Tuning a minibinder against a DUF2971 protein

An exposed leucine, next to a glutamate on a surface helix, marks the site on our target, a DUF2971 domain-containing protein from Flavobacteriales. The binder is a 69-residue miniprotein with three helices.

Target sequence: MYYKFRDLKNYKYILDIFLNQRLFSSSFINLNDNFEGQFFSNNFGESKRVRLNPNKEKHISICSFSENYKSHLMWSHYANGHRGIAIGFEIDKSEYKIDKVEYNGLGSFENLPLKVDELKSVFLNKLNEWKYEEEYRIITEKQDYIKIKIKKVIFGAETKNHDKEIISKLIELVDNRIIIETYKG

Starting binder: LSSYRYKSGLNLSDETRRAGFRAVLAEMARRNGFTDPRDFLPAITFAQFEQWLDEVEAFLREIQAALRQ

Predicted starting complex, target first:
Amino acid sequence: MYYKFRDLKNYKYILDIFLNQRLFSSSFINLNDNFEGQFFSNNFGESKRVRLNPNKEKHISICSFSENYKSHLMWSHYANGHRGIAIGFEIDKSEYKIDKVEYNGLGSFENLPLKVDELKSVFLNKLNEWKYEEEYRIITEKQDYIKIKIKKVIFGAETKNHDKEIISKLIELVDNRIIIETYKG
Amino acid sequence: LSSYRYKSGLNLSDETRRAGFRAVLAEMARRNGFTDPRDFLPAITFAQFEQWLDEVEAFLREIQAALRQ
């Protein structure tokens, strides 16, 4: 089962996920990691750090999620300081290629321009400091939606009672088989 | 705590539930001067969102009552 963290600052985004059973694959230019789109080129035997040109590659889009909902750092960074939710879901692996992120540093490539498979690999290699995220990615050729089957919602330890009541009602009305839990962490 | 699990008593398909959400959103958008619900949804307040859920529940209960067992 995969998990996506969300804050509850704007219910329209939560509504879209539950009503339409989907996650958004967003352009890599919208990611928060300073090293996204960076790699090493070994061209002419000299290794140099290079950034993908956003004007040429802006269509490369990423939907990110994890198998780990127990990370206090992820609750802090992605769920508004434990006040949000983790959404537990399944993905049809016959429809989507799910890749695991490796945490051994930026990708290294022999030549420019990068081939298509090398472009995707740029986004599958991160610094070891991000290893706690245990990240999986679906990489798409454009901003798009990824179909999911929502199975579980986990409230953060600091999620407000009013938010719990509203979100619980939304869930019950959309699909009463969705499991509701609270992370006590 | 199980105290946060709201229970509606509704016994409808997922498709019917989602159709109800969209139908009530369209009606609420119209009442608030929006021809396209996609323009209303970004402008929705927390109070309107809560009212919308109440109206969806009421609508789904009417559908369930109209269906024969």

Every structure and every effect on binding here is computed rather than measured, reflecting how a predictive model judges the interface. Each step edits the template, meaning the best design so far. Target residues are called out as such, and all others belong to the binder.

Step 1. Problem: Is p.Gly9Tyr + p.Leu60Asp, in the opening loop and helix 3, bad news for binding? Solution: Yes, predicted binding suffers. In the template, Gly9 grazes target Glu172 and Leu60 grazes target Leu173. The variant cannot be placed reliably, so its contacts are unknown. A bulky ring may strain the loop, or a carboxylate may sit poorly beside leucine. The starting design remains the template.

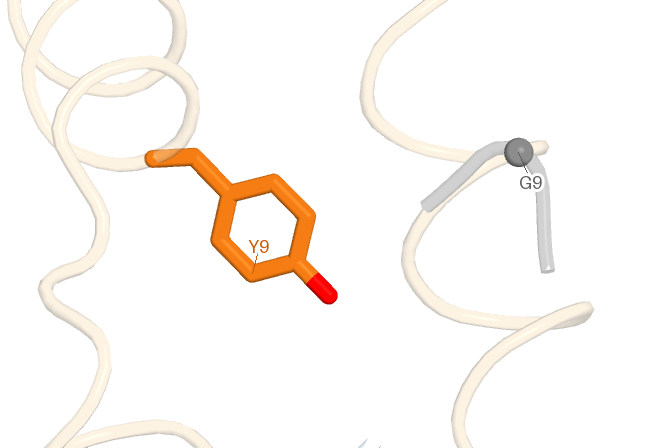
Close-up of p.Gly9Tyr laid onto the template's pose, with the old side chain gray and the new one orange; target residues, blue elsewhere, are too distant to draw. Dashes in these pictures mark polar contacts in a single prediction; the text goes by what most predictions agree on, which may be fewer bonds.

Step 2. Problem: Does p.Asp14Pro + p.Ile44Met, in helix 1 and the loop before helix 3, leave binding intact? Solution: Yes, and it is predicted to improve it. Asp14 forms a salt bridge with target Arg177 but lies near the like charge of target Asp175. Pro14 only brushes those two and target Val174, while neither residue at position 44 makes steady contact. Relief of repulsion may outweigh the lost bridge, though the edits are not tested separately. Both carry forward.

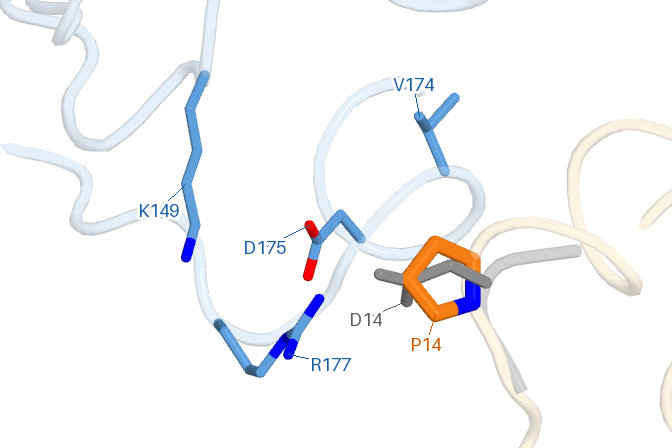
Close-up of p.Asp14Pro with target Lys149, Val174, Asp175 and Arg177.

Step 3. Problem: Does the p.Tyr4His + p.Pro42Arg variant, altered in the opening loop and helix 2, lose affinity? Solution: No, it gains predicted affinity. His4 gives up the tyrosine's faint contact with target Lys164 and Ser168. Arg42 makes a backbone hydrogen bond to target Lys12, which Pro42 hardly reaches, and Phe46 settles against target His162 and Ile166. Replacing proline frees a backbone NH and may help seat this region, but credit belongs to the pair. Both join the template.

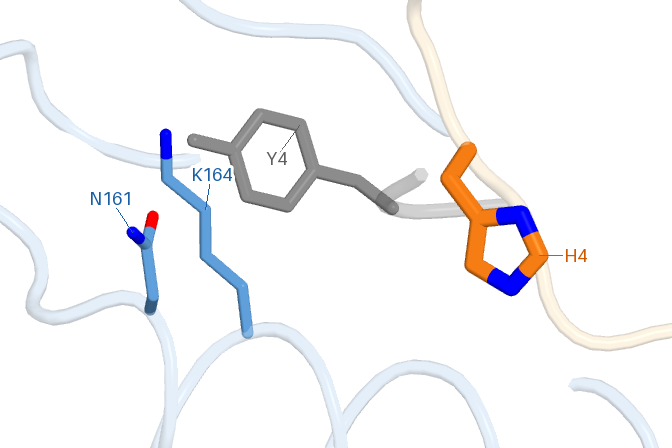
Close-up of p.Tyr4His with target Asn161 and Lys164.

Step 4. Problem: Up, down or flat: how does p.Lys7Ser + p.Val56Ser, in the opening loop and helix 3, affect binding? Solution: Down, in the prediction. Ser7 rests against target Glu172 more fully than Lys7, but Ser56 loses the valine's light touch on target Leu173. Despite new contacts from Tyr6 and Pro14, Ser8 loses its hydrogen bonds to target Glu172 and Arg5 leaves target Ile180. Either the rearranged loop or a less hydrophobic helix 3 could be responsible. Neither edit is kept.

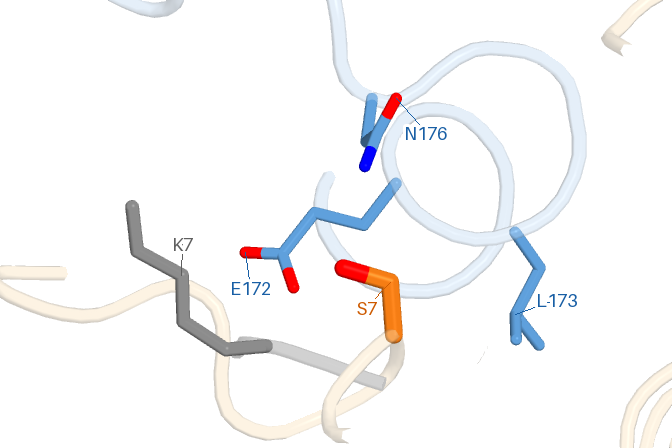
Close-up of p.Lys7Ser with target Glu172, Leu173 and Asn176.

Step 5. Problem: Does p.Arg17Phe + p.Phe21Ile, both in helix 1, spell trouble for binding? Solution: Yes, predicted binding suffers greatly. Arg17 hydrogen-bonds to the backbone of target Glu172 and Leu173, while Phe21 covers target Leu19, Leu170, Leu173 and Val174. The variant has no trustworthy placement. A phenylalanine side chain cannot donate those hydrogen bonds, a plausible cause, though the branched Ile21 may also fit badly. The template stands.

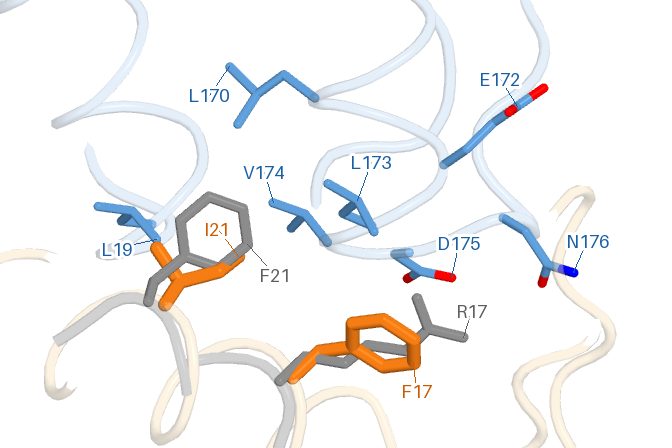
Close-up of p.Arg17Phe + p.Phe21Ile with target Leu19, Leu170 and Glu172 through Asn176.

Step 6. Problem: Does p.Arg5Thr, in the opening loop, leave binding intact? Solution: Yes, modelled binding is essentially untouched. Thr5 still leans on target Ile180 but lacks the arginine's salt bridge to target Glu172 and hydrogen bond to the backbone of target Ile178. Those polar links seem dispensable, perhaps because water competes for them. With no clear gain, Arg5 stays.

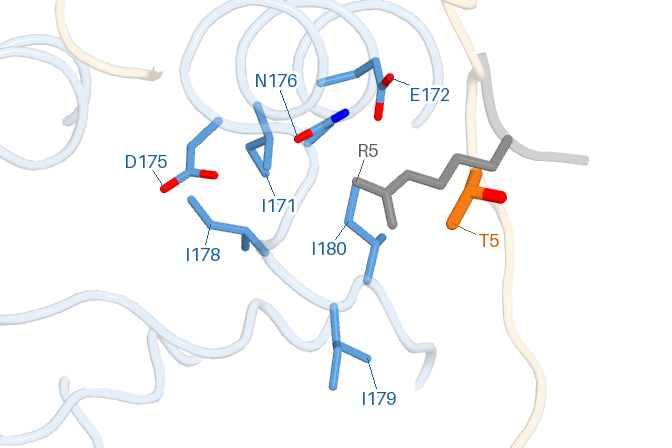
Close-up of p.Arg5Thr with target residues including Glu172, Ile178 and Ile180.

Step 7. Problem: Does the helix 3 variant p.Glu57Gln lose affinity? Solution: No, predicted affinity is preserved. The salt bridge to target Lys169 becomes a hydrogen bond, and contact with target Leu173 survives. A neutral polar side chain of the same length apparently serves about as well. The template keeps Glu57.

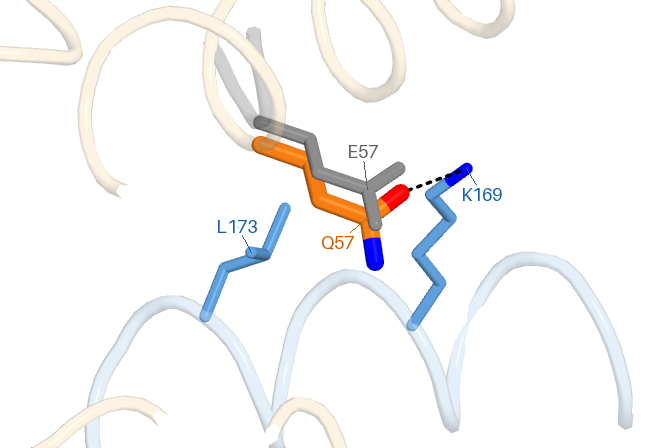
Close-up of p.Glu57Gln with target Lys169 and Leu173.

Step 8. Problem: Up, down or flat: where does p.Pro14Val + p.Phe49Leu, in helices 1 and 3, send binding? Solution: Flat, as computed. Leu49 meets the same target residues as the ring: Tyr11, Leu15 and Ile166. Val14 trades the proline's glancing contacts for packing against target Asp175, while Arg18 slips off target Leu19. Position 49 seems to need hydrophobic reach more than aromaticity. Neither edit carries forward.

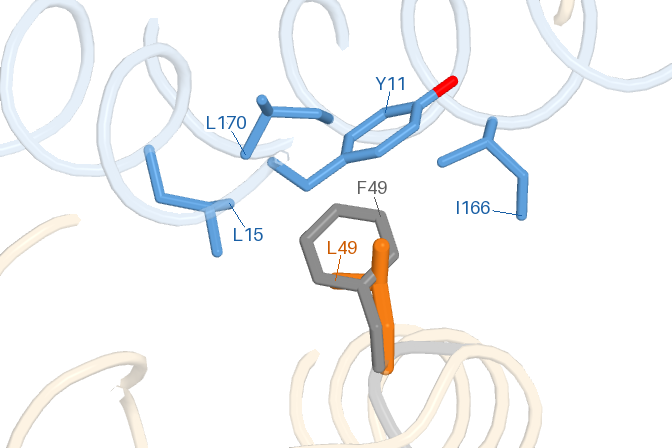
Close-up of p.Phe49Leu with target Tyr11, Leu15, Ile166 and Leu170.

Step 9. Problem: Is p.Gly9Asp + p.Arg17Lys, in the opening loop and helix 1, bad news for binding? Solution: Yes, predicted binding falls sharply. Lys17 bonds to the backbone of target Leu173 and Val174, whereas arginine reaches target Glu172 and Leu173. Asp9 has no steady partner, and Ser8 loses a hydrogen bond to target Glu172. Lysine may be a poor stand-in for arginine's branched hydrogen-bonding tip, or aspartate may disturb a loop lying beside an acidic target residue. Both edits are dropped.

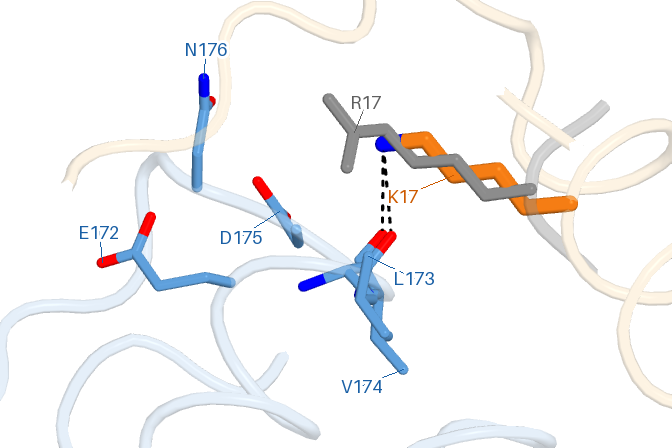
Close-up of p.Arg17Lys with target Glu172 through Asn176.

Step 10. Problem: Does p.Phe21Ala, in helix 1, leave binding intact? Solution: Yes, and predicted binding improves. Of the four hydrophobic target residues under the ring, Ala21 only skims Leu19 and Val174. Although a few other contacts also go, Pro14 now nestles against target Asp175 and Arg177, and Arg17 gains a salt bridge to target Glu172. A small side chain may let helix 1 sit more comfortably. Ala21 enters the template.

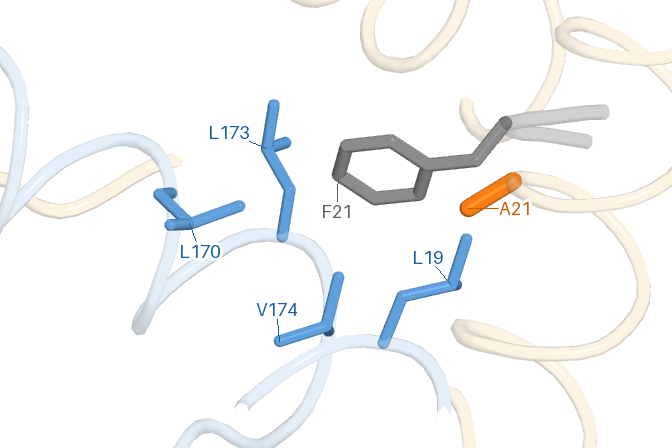
Close-up of p.Phe21Ala with target Leu19, Leu170, Leu173 and Val174.

Step 11. Problem: Does the helix 1 variant p.Arg17Gln lose affinity? Solution: No, affinity is expected to hold. Gln17 gives up the salt bridge but hydrogen-bonds to the backbone of target Glu172, Leu173 and Asn176, and still lies against target Leu173 and Val174. This suggests that well-placed hydrogen bonds matter more here than positive charge. Arg17 is retained.

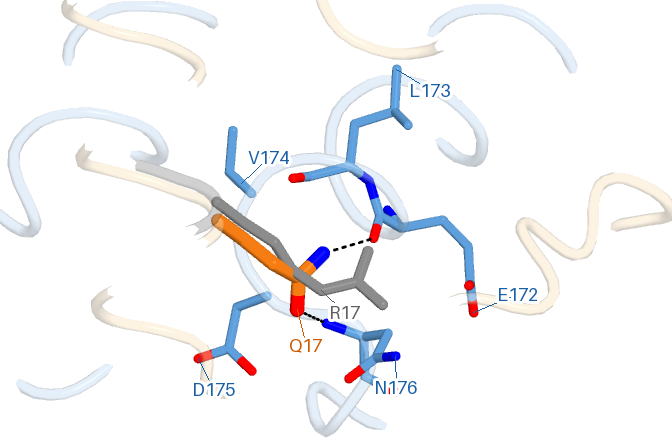
Close-up of p.Arg17Gln with target Glu172 through Asn176.

Step 12. Problem: Up, down or flat: how does p.Arg17Val + p.Leu53Lys, in helices 1 and 3, affect binding? Solution: Far down, by prediction. No dependable pose emerges, so only the old contacts offer clues. Valine cannot reproduce the arginine's hydrogen bonds, and lysine puts a positive charge where Leu53 lies against target Lys169 and Leu170. Either could be costly, and the template is unchanged.

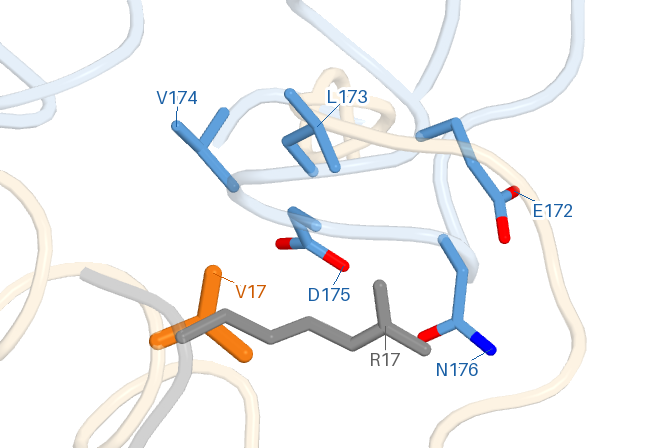
Close-up of p.Arg17Val laid onto the template's pose, with target Glu172 through Asn176.

Step 13. Problem: Is p.Tyr6Asn + p.Ser8Glu, both in the opening loop, bad news for binding? Solution: No, the prediction is neutral news. Tyr6 lies along target Ser168, Lys169 and Glu172, and Ser8 hydrogen-bonds to that glutamate. Neither replacement holds a steady contact, while Leu53 picks up target Leu173. The loop contacts may be worth little, or the new packing may compensate. Neither edit is adopted.

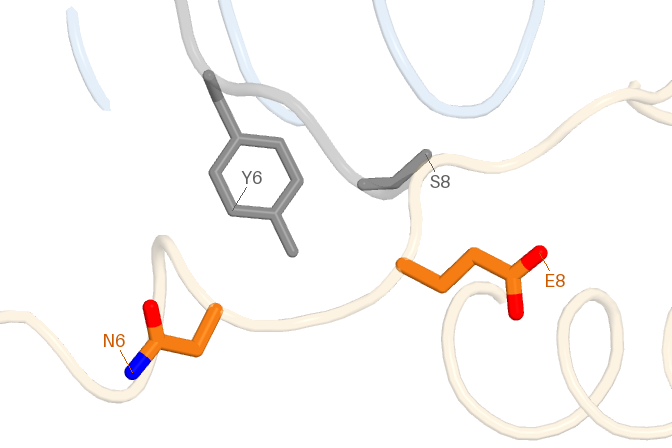
Close-up of p.Tyr6Asn + p.Ser8Glu, with the template laid onto the new pose and no target residue near enough to draw.

Step 14. Problem: Does p.Tyr6Leu + p.Arg18Lys, in the opening loop and helix 1, leave binding intact? Solution: Yes, computed binding is about the same. Of the tyrosine's partners, Leu6 keeps only target Ser168. Lys18 matches arginine, stretching across target Leu19, Gln21 and Val174 and pairing with target Asp175, so either long, positive side chain appears to suit. The template stays as it is.

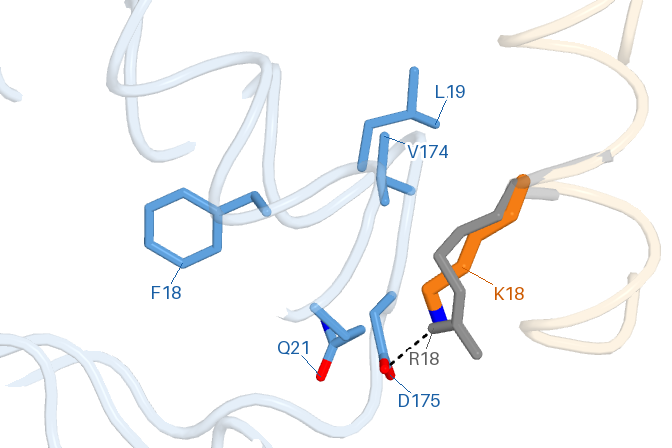
Close-up of p.Arg18Lys with target Phe18, Leu19, Gln21, Val174 and Asp175.

Step 15. Problem: Does the opening-loop variant p.Tyr6Met + p.Ser8His lose affinity? Solution: No, modelled affinity is preserved. Met6 touches only target Glu172, His8 loses the serine's hydrogen bonds to it, and Leu53 again gains target Leu173. As in step 13, these two positions look tolerant. Tyr6 and Ser8 remain.

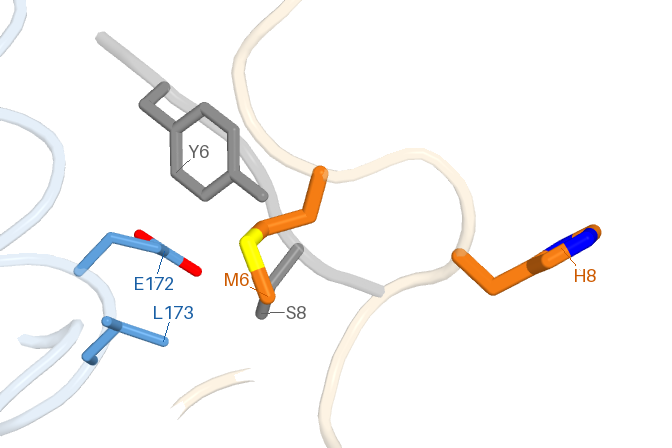
Close-up of p.Tyr6Met + p.Ser8His, with the template laid onto the new pose beside target Glu172 and Leu173.

Step 16. Problem: Up, down or flat: what does p.Phe49Ile + p.Glu57Ile, both in helix 3, do to binding? Solution: Down, the model predicts. Ile49 keeps target Tyr11 and Leu15 but misses target Ile166. Ile57 keeps target Leu173 but cannot pair with target Lys169. Other contacts shift too, including loss of the bridge from Arg18 to target Asp175. The tolerated Leu49 and Gln57 each preserve the partner that isoleucine loses, so either loss may matter. Both edits are set aside.

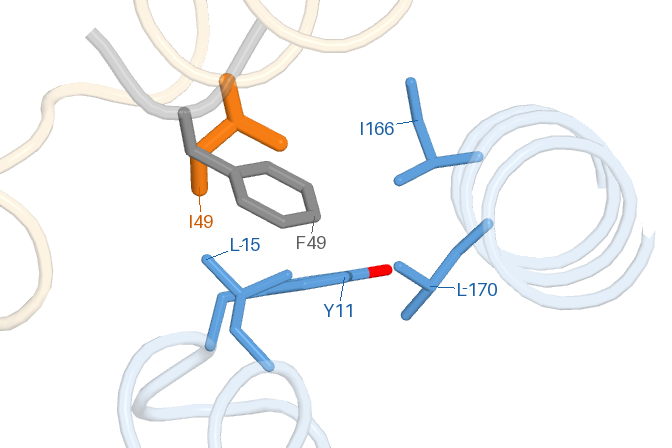
Close-up of p.Phe49Ile with target Tyr11, Leu15, Ile166 and Leu170.

The best design overall comes from step 10 and carries p.Tyr4His + p.Asp14Pro + p.Phe21Ala + p.Pro42Arg + p.Ile44Met. Its interface is confidently modelled, and its predicted binding is far better than the starting design's.

Final binder: LSSHRYKSGLNLSPETRRAGARAVLAEMARRNGFTDPRDFLRAMTFAQFEQWLDEVEAFLREIQAALRQ

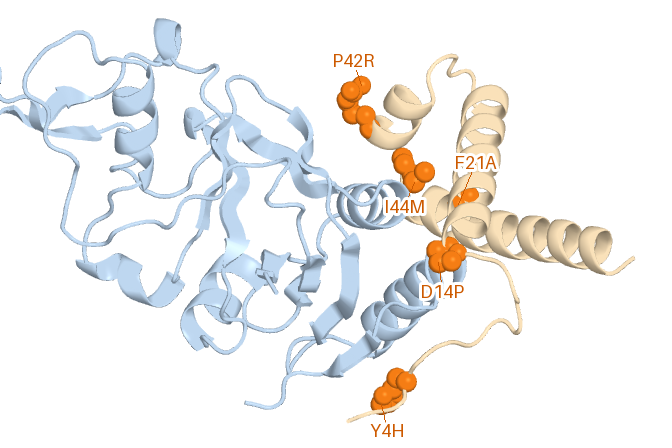
The whole final complex, with the target pale blue, the binder pale orange and side chains that differ from the start as orange spheres.

What does this target want from a binder? The predictions favor a hydrophobic face on helix 3. Phe46 and Phe49 cover target Tyr11 and Ile166, with leucine apparently acceptable at 49. Trp52 and Leu53 meet target Leu170, and Val56 and Leu60 meet target Leu173. Leu41 and Met44 extend this face over target Leu15, next to the backbone hydrogen bond from Arg42 to target Lys12. At its edge, Asp54 and a glutamate or glutamine at 57 engage target Lys169.

On helix 1, the predictions favor an uncharged residue at 14, arginine or glutamine at 17 to bond with the target backbone around Glu172, a long positive side chain at 18 for target Asp175, and alanine over phenylalanine at 21. Binder positions 5, 6 and 8 tolerate change. The warnings all come from paired edits and are therefore less certain: avoid charged or polar residues at 53, 56 and 60, hydrophobic residues or lysine at 17, isoleucine at both 49 and 57, and replacing Gly9.